# A nanobody against a helix-turn-helix domain protein

The target is a helix-turn-helix domain protein.

Target sequence: MAMGVHPLNKDKFYKAMNLYISGQVSQVKAAKIAGCSKPTFLKYANKIYGGEELPDNLWGKKND

Starting nanobody, numbered sequentially along the chain rather than by an antibody scheme: QVQLVESGGGLVQAGGSLRLSCAASGSISSYLLTGWYRQAPGKQRELVAAINRDGTIKYADSVKGRFTLSRDNAKNTVYLQMNSLKPEDTAVYYCNVYSRPRYWGQGTQVTVSS

Here is the predicted structure of the unmutated complex.
Amino acid sequence: MAMGVHPLNKDKFYKAMNLYISGQVSQVKAAKIAGCSKPTFLKYANKIYGGEELPDNLWGKKND
Amino acid sequence: QVQLVESGGGLVQAGGSLRLSCAASGSISSYLLTGWYRQAPGKQRELVAAINRDGTIKYADSVKGRFTLSRDNAKNTVYLQMNSLKPEDTAVYYCNVYSRPRYWGQGTQVTVSS
């Protein structure tokens, strides 16, 4: 499983989130699609549902 | 920039109904989540109901079976039908869209008297 040492990929994360919110994938599958651990995925999923905005520093740099 | 205009709040007796509307200035179908949050005095803002891009709706447990969220993409509007209202539902209700960044409406007061 991907661990928190890697930046999250924005497109993969939101694809995973959309599938998870719609009930199409499990927590484990959503985390795998997002490229992170299940606890990390759930932390950010709970923030989104709770009305919080995710910080931009979660994503990897482009052209670094 | 997204502007959100809430309407439909007011004073209602317990057991009554209200319908909240939120009109968005942009294309509502493009947002990851769109929905309603509420905040009672001295409490944290909490989710009431949200609909994702695919049309799947999540409700807070405290409102399931009583509240219904719907979306009209042609009118860029979401609705919250609130039935069987309880005094505990008294709060300011905020419309919200999430697509980076998150946008909030001004809020509309709902007061449920016993």

All structures here are computed rather than measured, so every effect on binding is a prediction.

## The binder's CDR loops

The first trial makes the replacement Y98Q in the binder's CDR3. Against the target, this form is predicted to perform on a par with its parent, the best design so far and here the starting nanobody. Glutamine gives up the aromatic ring but can still form hydrogen bonds. Neither design settles into a reliable position on the target, so the tie says little about the chemistry this site prefers.

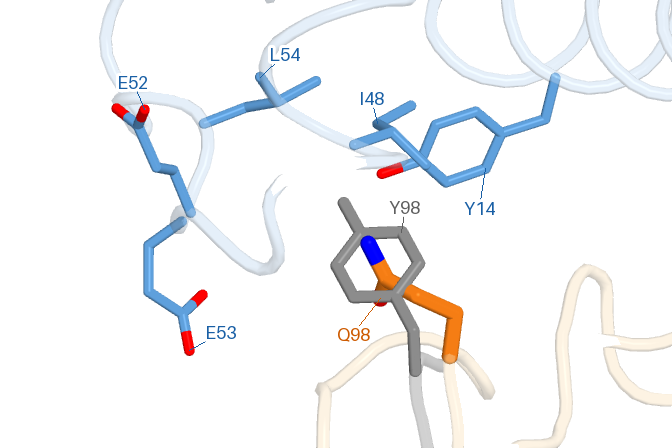
Y98Q near target Y14, I48, E52, E53 and L54, with the old side chain in gray, the new one in orange and target residues in blue. Each close-up shows one of several predicted models, with close polar atoms joined by dashes; the text counts only contacts that most of the models share.

The second trial pairs N52H in CDR2 with Y98V in CDR3. The thing to know about this pair is that it weakens the predicted interaction. An amide becomes an imidazole ring, and a tyrosine becomes a short, branched hydrocarbon. The placement remains uncertain, and neither replacement can be blamed individually.

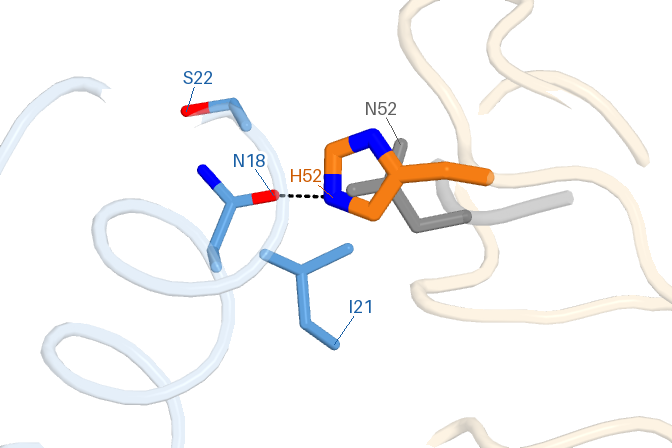
N52H with target N18, I21 and S22.

The third trial is Y98R, and the computed verdict is that binding worsens. Arginine puts a flexible, positively charged chain where a flat ring stood. With no dependable model of either complex, contacts cannot explain the loss.

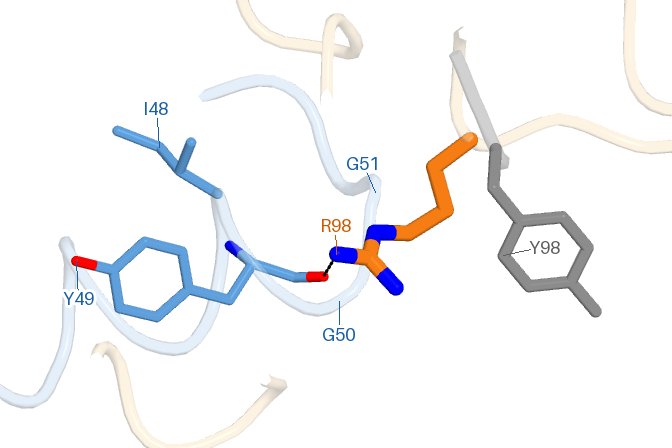
Y98R with target I48, Y49, G50 and G51, the old binder laid onto the new pose.

The fourth trial combines L32K in CDR1 with K58E in CDR2, which amounts to a downgrade in predicted binding. One replacement puts a charge on a hydrophobic position and the other reverses a charge. The binder still lacks a well-defined placement, and the two effects cannot be separated.

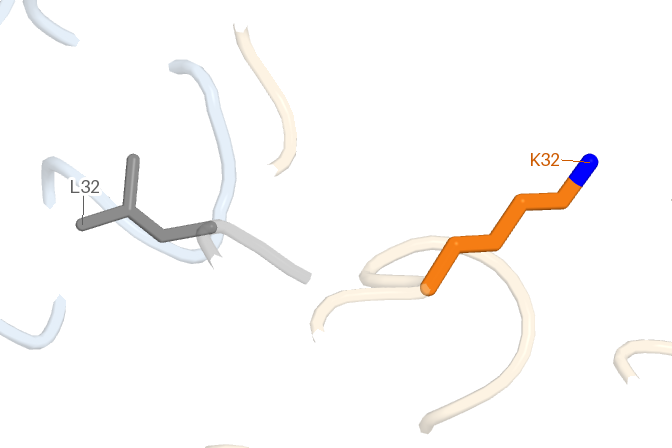
L32K, with the old binder laid onto the new pose and no target residue close enough to be drawn.

In the fifth trial, Y98A, modelled recognition of the target is poorer. Alanine removes both the ring and the hydroxyl, leaving little surface to bury. That could be the cost, but no trustworthy contacts are available to check it. The starting nanobody remains the parent.

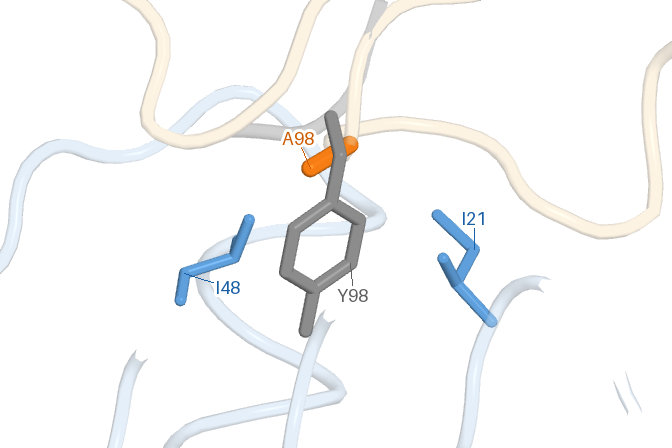
Y98A with target I21 and I48, the old binder laid onto the new pose.

## CDR3 position 102

The sixth trial makes the replacement R102H, and this form is predicted to perform far better than the parent. Where the arginine design had no settled position, the histidine design docks convincingly. The binder's H102 forms hydrogen bonds with the backbone of target I48 and E52 and rests against target I48 and G51, while its own backbone bonds to target E53.

This part of the target is the end of a helix and the loop beyond it, where backbone groups tend to be left exposed. A compact ring that can both donate and accept hydrogen bonds plausibly suits such a site better than a long, mobile arginine. R102H is carried forward.

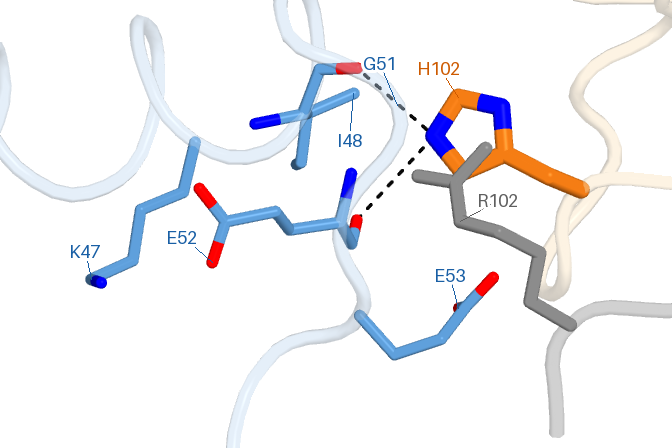
R102H with target K47, I48, G51, E52 and E53.

The seventh trial, H102Y, greatly weakens the predicted interaction. The binder no longer has a reliable placement, so the histidine's bonds to the target backbone have no identifiable successors. Tyrosine is also aromatic, but it is longer and carries its polar group at the far tip. Taken with arginine, it suggests that the site depends on the size of the imidazole and the positions of its nitrogens.

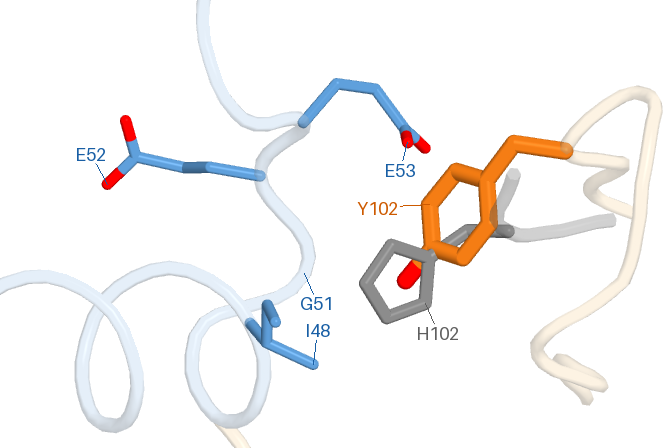
H102Y with target I48, G51, E52 and E53, the variant laid onto the earlier design's pose.

## CDR2 and the surface around target I21

The eighth trial brings N52S and T56V together in CDR2, and the computed verdict is improved binding. The binder's N52 touched target I21 and formed a hydrogen bond with its backbone; serine keeps the touch without the bond. The binder's T56 had no consistent partner, whereas valine, similar in shape but nonpolar, lies against target S22.

Contacts also appear elsewhere. Binder L32 meets target I21, framework Y37 bonds to the backbone of target I48, and binder D54 bonds to target Q24. The nanobody may be seating more snugly as a whole, although the gain cannot be assigned to either replacement alone. Both pass into the new parent.

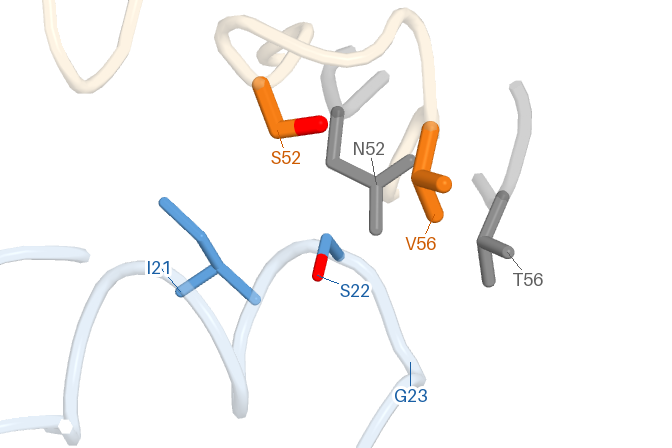
N52S and T56V with target I21, S22 and G23.

The ninth trial, S52T, is a large downgrade in predicted binding. Threonine contacts target I21 just as serine does, so the contacts do not account for the drop. Its extra methyl group branches close to the backbone and may crowd the site or alter the shape of the loop.

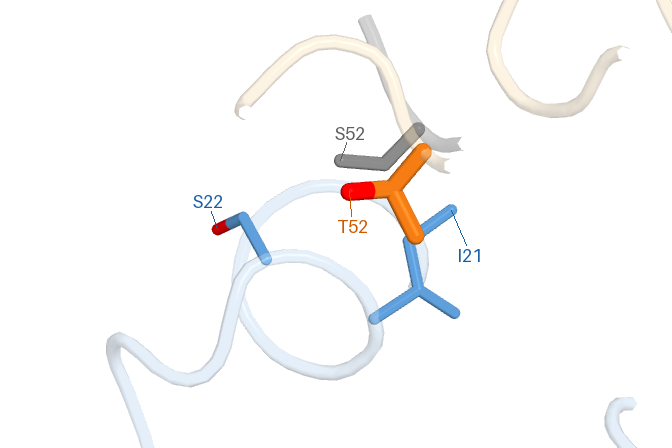
S52T with target I21 and S22.

In the tenth trial, K58R in CDR2, modelled recognition is essentially intact. Lysine and arginine both lie against target Y49, and each offers its ring a long chain with a positive tip. The site appears to accept either, and the parent keeps its lysine.

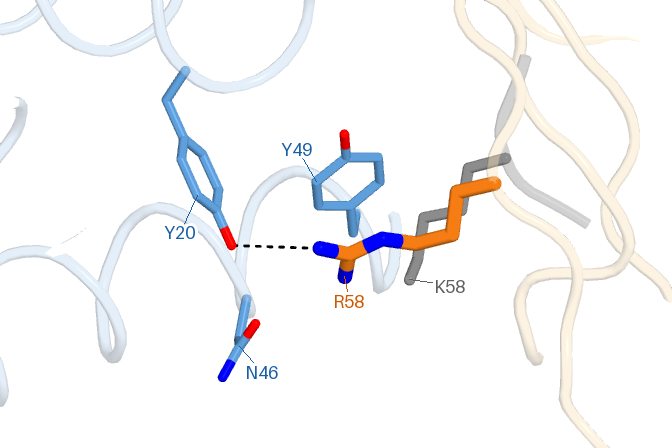
K58R with target Y20, N46 and Y49.

The eleventh trial joins L33I in CDR1 with S52F in CDR2, and this form is predicted to perform far worse than the parent. Binder L33 had contacted target I21 and Y49, and binder S52 had contacted target I21; the variant cannot be placed with any certainty. Isoleucine moves a branch toward the backbone, while phenylalanine adds considerable bulk. Either could disturb the fit around the target isoleucine they share.

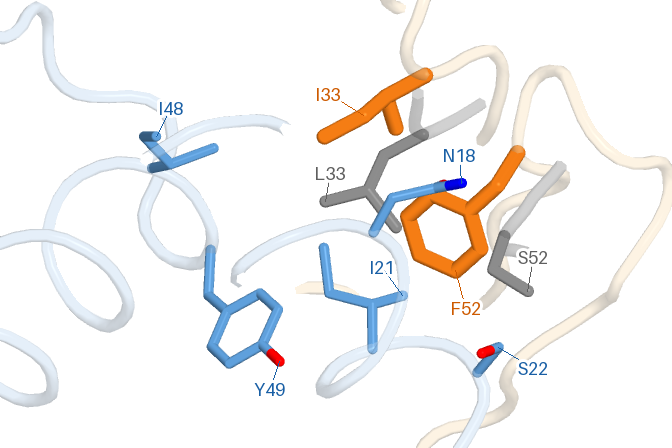
L33I and S52F with target N18, I21, S22, I48 and Y49.

## CDR3, CDR1 and the helix bearing target Y14

The twelfth trial, R100V in CDR3, weakens the predicted interaction. Arginine lies against target Y14, which the shorter valine only grazes. Binder L32 gains a contact with target M17, but binder Y37 and H102 lose their hydrogen bonds to the backbone of target I48, and H102 no longer rests against that residue. A long side chain at 100 may therefore help hold the rest of the interface in register.

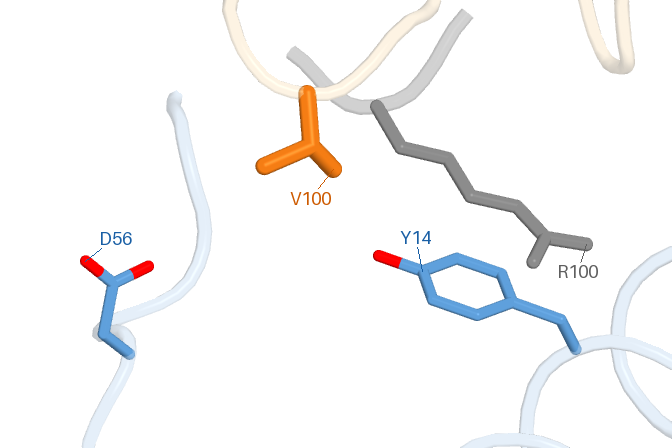
R100V with target Y14 and D56.

The thirteenth trial is P101R, also in CDR3, and the computed verdict is that binding improves. Proline and arginine both make only glancing contact with target E53, so direct contact does not explain the gain. The visible difference is next door, where binder R100 forms a salt bridge with target D11. Removing proline's backbone constraint may let the loop adjust, and the added positive charge may suit the acidic residues nearby. P101R joins the parent.

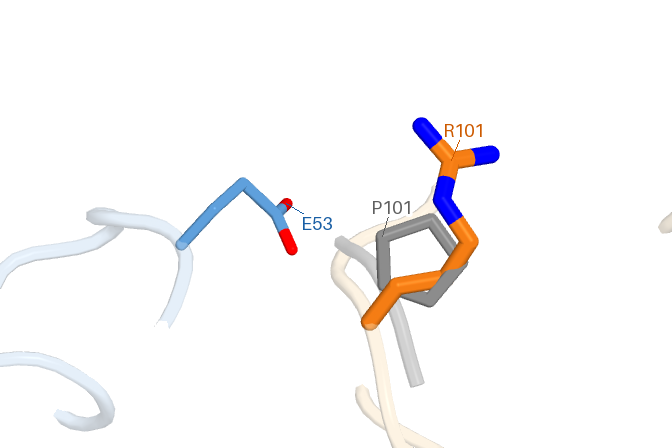
P101R with target E53.

The fourteenth trial, L32F in CDR1, is a large downgrade in predicted binding. Leucine fits against target Y14, M17, N18 and I21, along one face of a helix. Phenylalanine keeps the others but loses I21. The hydrogen bond from binder D54 to target S22 also disappears, as does the salt bridge from binder R100 to target D11. The broad, rigid ring probably shifts the binder on a surface that leucine fits more closely.

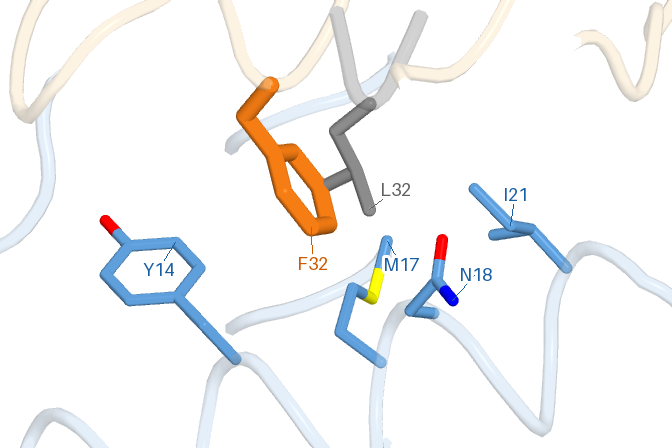
L32F with target Y14, M17, N18 and I21.

In the fifteenth trial, R100K, modelled recognition is about the same as the parent's. Lysine retains arginine's contacts with target K10 and Y14, but lacks both the salt bridge to target D11 and the backbone hydrogen bond to target Y14. Set beside valine, this suggests that a long chain lying against the helix matters more than those polar links. It also cautions against crediting the salt bridge alone for the effect of P101R. The parent keeps R100.

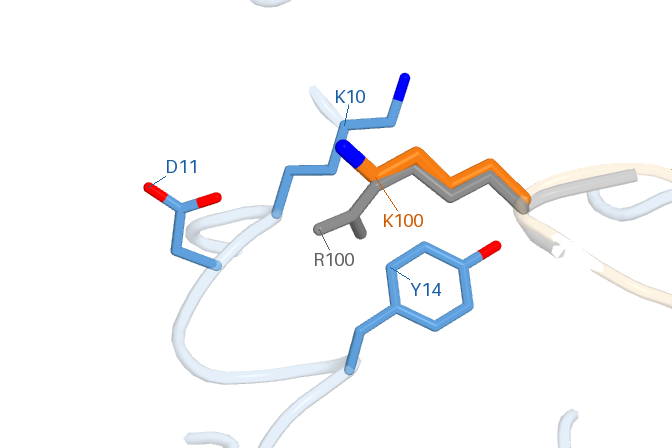
R100K with target K10, D11 and Y14.

## CDR2 positions 52 and 56, and CDR3 position 98

The sixteenth trial makes the replacement S52R, and this form is predicted to perform worse than the parent. Arginine keeps serine's contact with target I21, reaches target Y49 and forms hydrogen bonds with the backbone of target Y20 and I21. Meanwhile, binder Y37 loses its bond to the backbone of target I48, and binder D54 loses its bonds to target S22 and Q24. A side chain can thus gain contacts for itself while apparently displacing more useful ones around it.

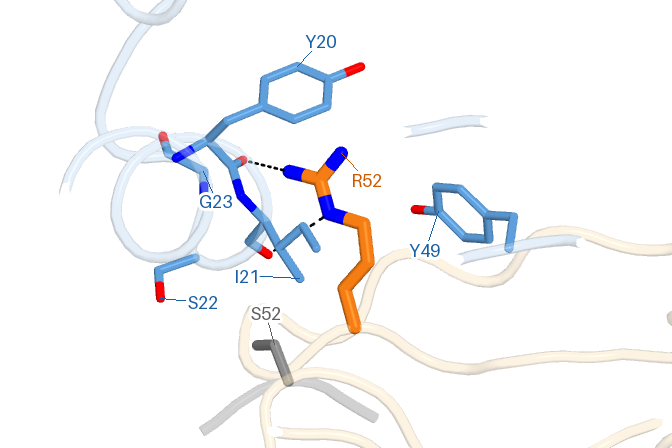
S52R with target Y20, I21, S22, G23 and Y49.

The seventeenth trial couples V56G in CDR2 with Y98P in CDR3, and the pair sharply weakens the predicted interaction. In the parent, binder V56 lies against target S22, while binder Y98 contacts target Y14 and I48 and forms a hydrogen bond with Y14. The variant has no dependable placement. Glycine removes a side chain and loosens one loop, and proline removes the phenol ring and constrains another, but their shares of the loss are unknown.

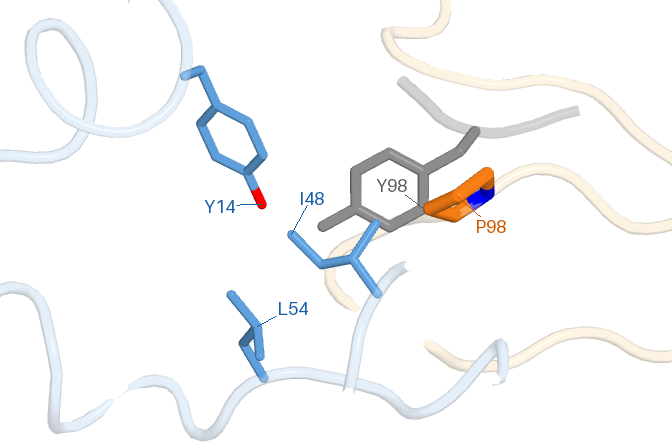
Y98P with target Y14, I48 and L54.

The eighteenth trial is S52M, and the computed verdict is much worse binding. Methionine touches target Y49 as well as I21, serine's partner. However, binder L33 loses its contact with target I21, and binder Y37 loses both its contact with target Y49 and its bond to the backbone of target I48. Methionine seems to intrude where these neighbours would otherwise sit. Its added backbone bonds may be why arginine costs less, but size alone does not set the penalty, since little threonine is also very costly.

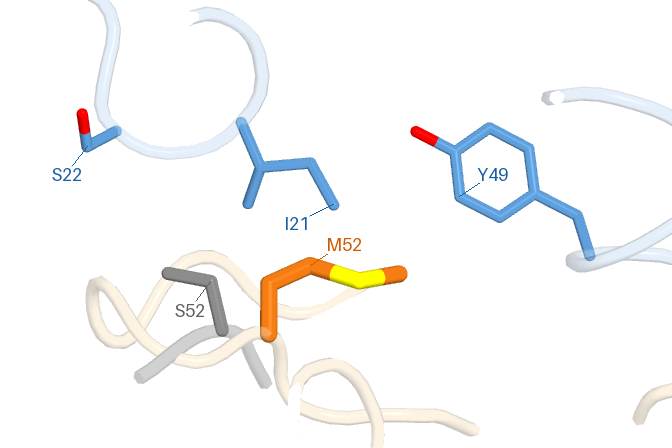
S52M with target I21, S22 and Y49.

## The whole interface

The best design overall comes from the thirteenth trial and carries N52S, T56V, P101R and R102H. It is predicted to bind far better than the starting nanobody, and its interface is modelled with confidence.

Final sequence: QVQLVESGGGLVQAGGSLRLSCAASGSISSYLLTGWYRQAPGKQRELVAAISRDGVIKYADSVKGRFTLSRDNAKNTVYLQMNSLKPEDTAVYYCNVYSRRHYWGQGTQVTVSS

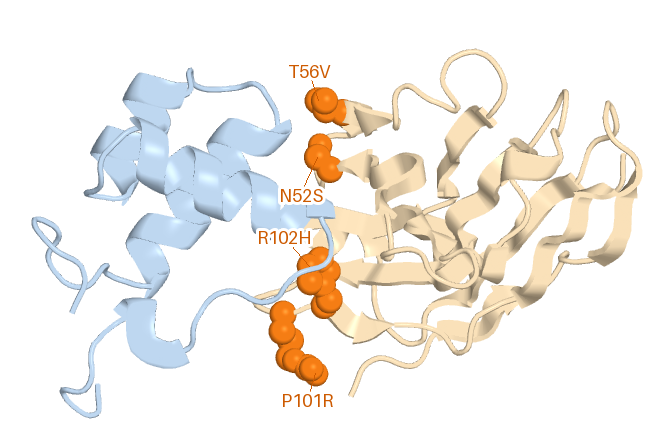
The whole final complex, with the target in pale blue, the binder in pale orange and the side chains that differ from the start as orange spheres.

The predictions favor a binder that engages two neighbouring surfaces of this target. At the helix end and loop from target I48 to E53, they favor histidine at binder position 102, bonding to the backbone, over arginine or tyrosine. Framework Y37 also bonds to the backbone there, and framework L47 and W104 meet target Y49 and G51, respectively. Either lysine or arginine serves at binder position 58, against target Y49.

Along the target surface from K10 to Q24, they favor leucine over phenylalanine at binder position 32, a small serine at 52, and a long basic side chain at 100, with arginine rather than proline beside it at 101. Binder R53 bonds to target N18, and binder D54 to target S22 and Q24. Valine at 56 covers target S22, although its benefit is seen only together with N52S. Binder L33 and Y98 span the two surfaces and are best retained, since no design that replaces them improves on its parent.

The models argue against enlarging or branching serine 52, putting phenylalanine at 32, shortening 100 to valine or exchanging the histidine at 102. Above all, they favor side chains that leave their neighbours' contacts in place over those that simply reach more of the target.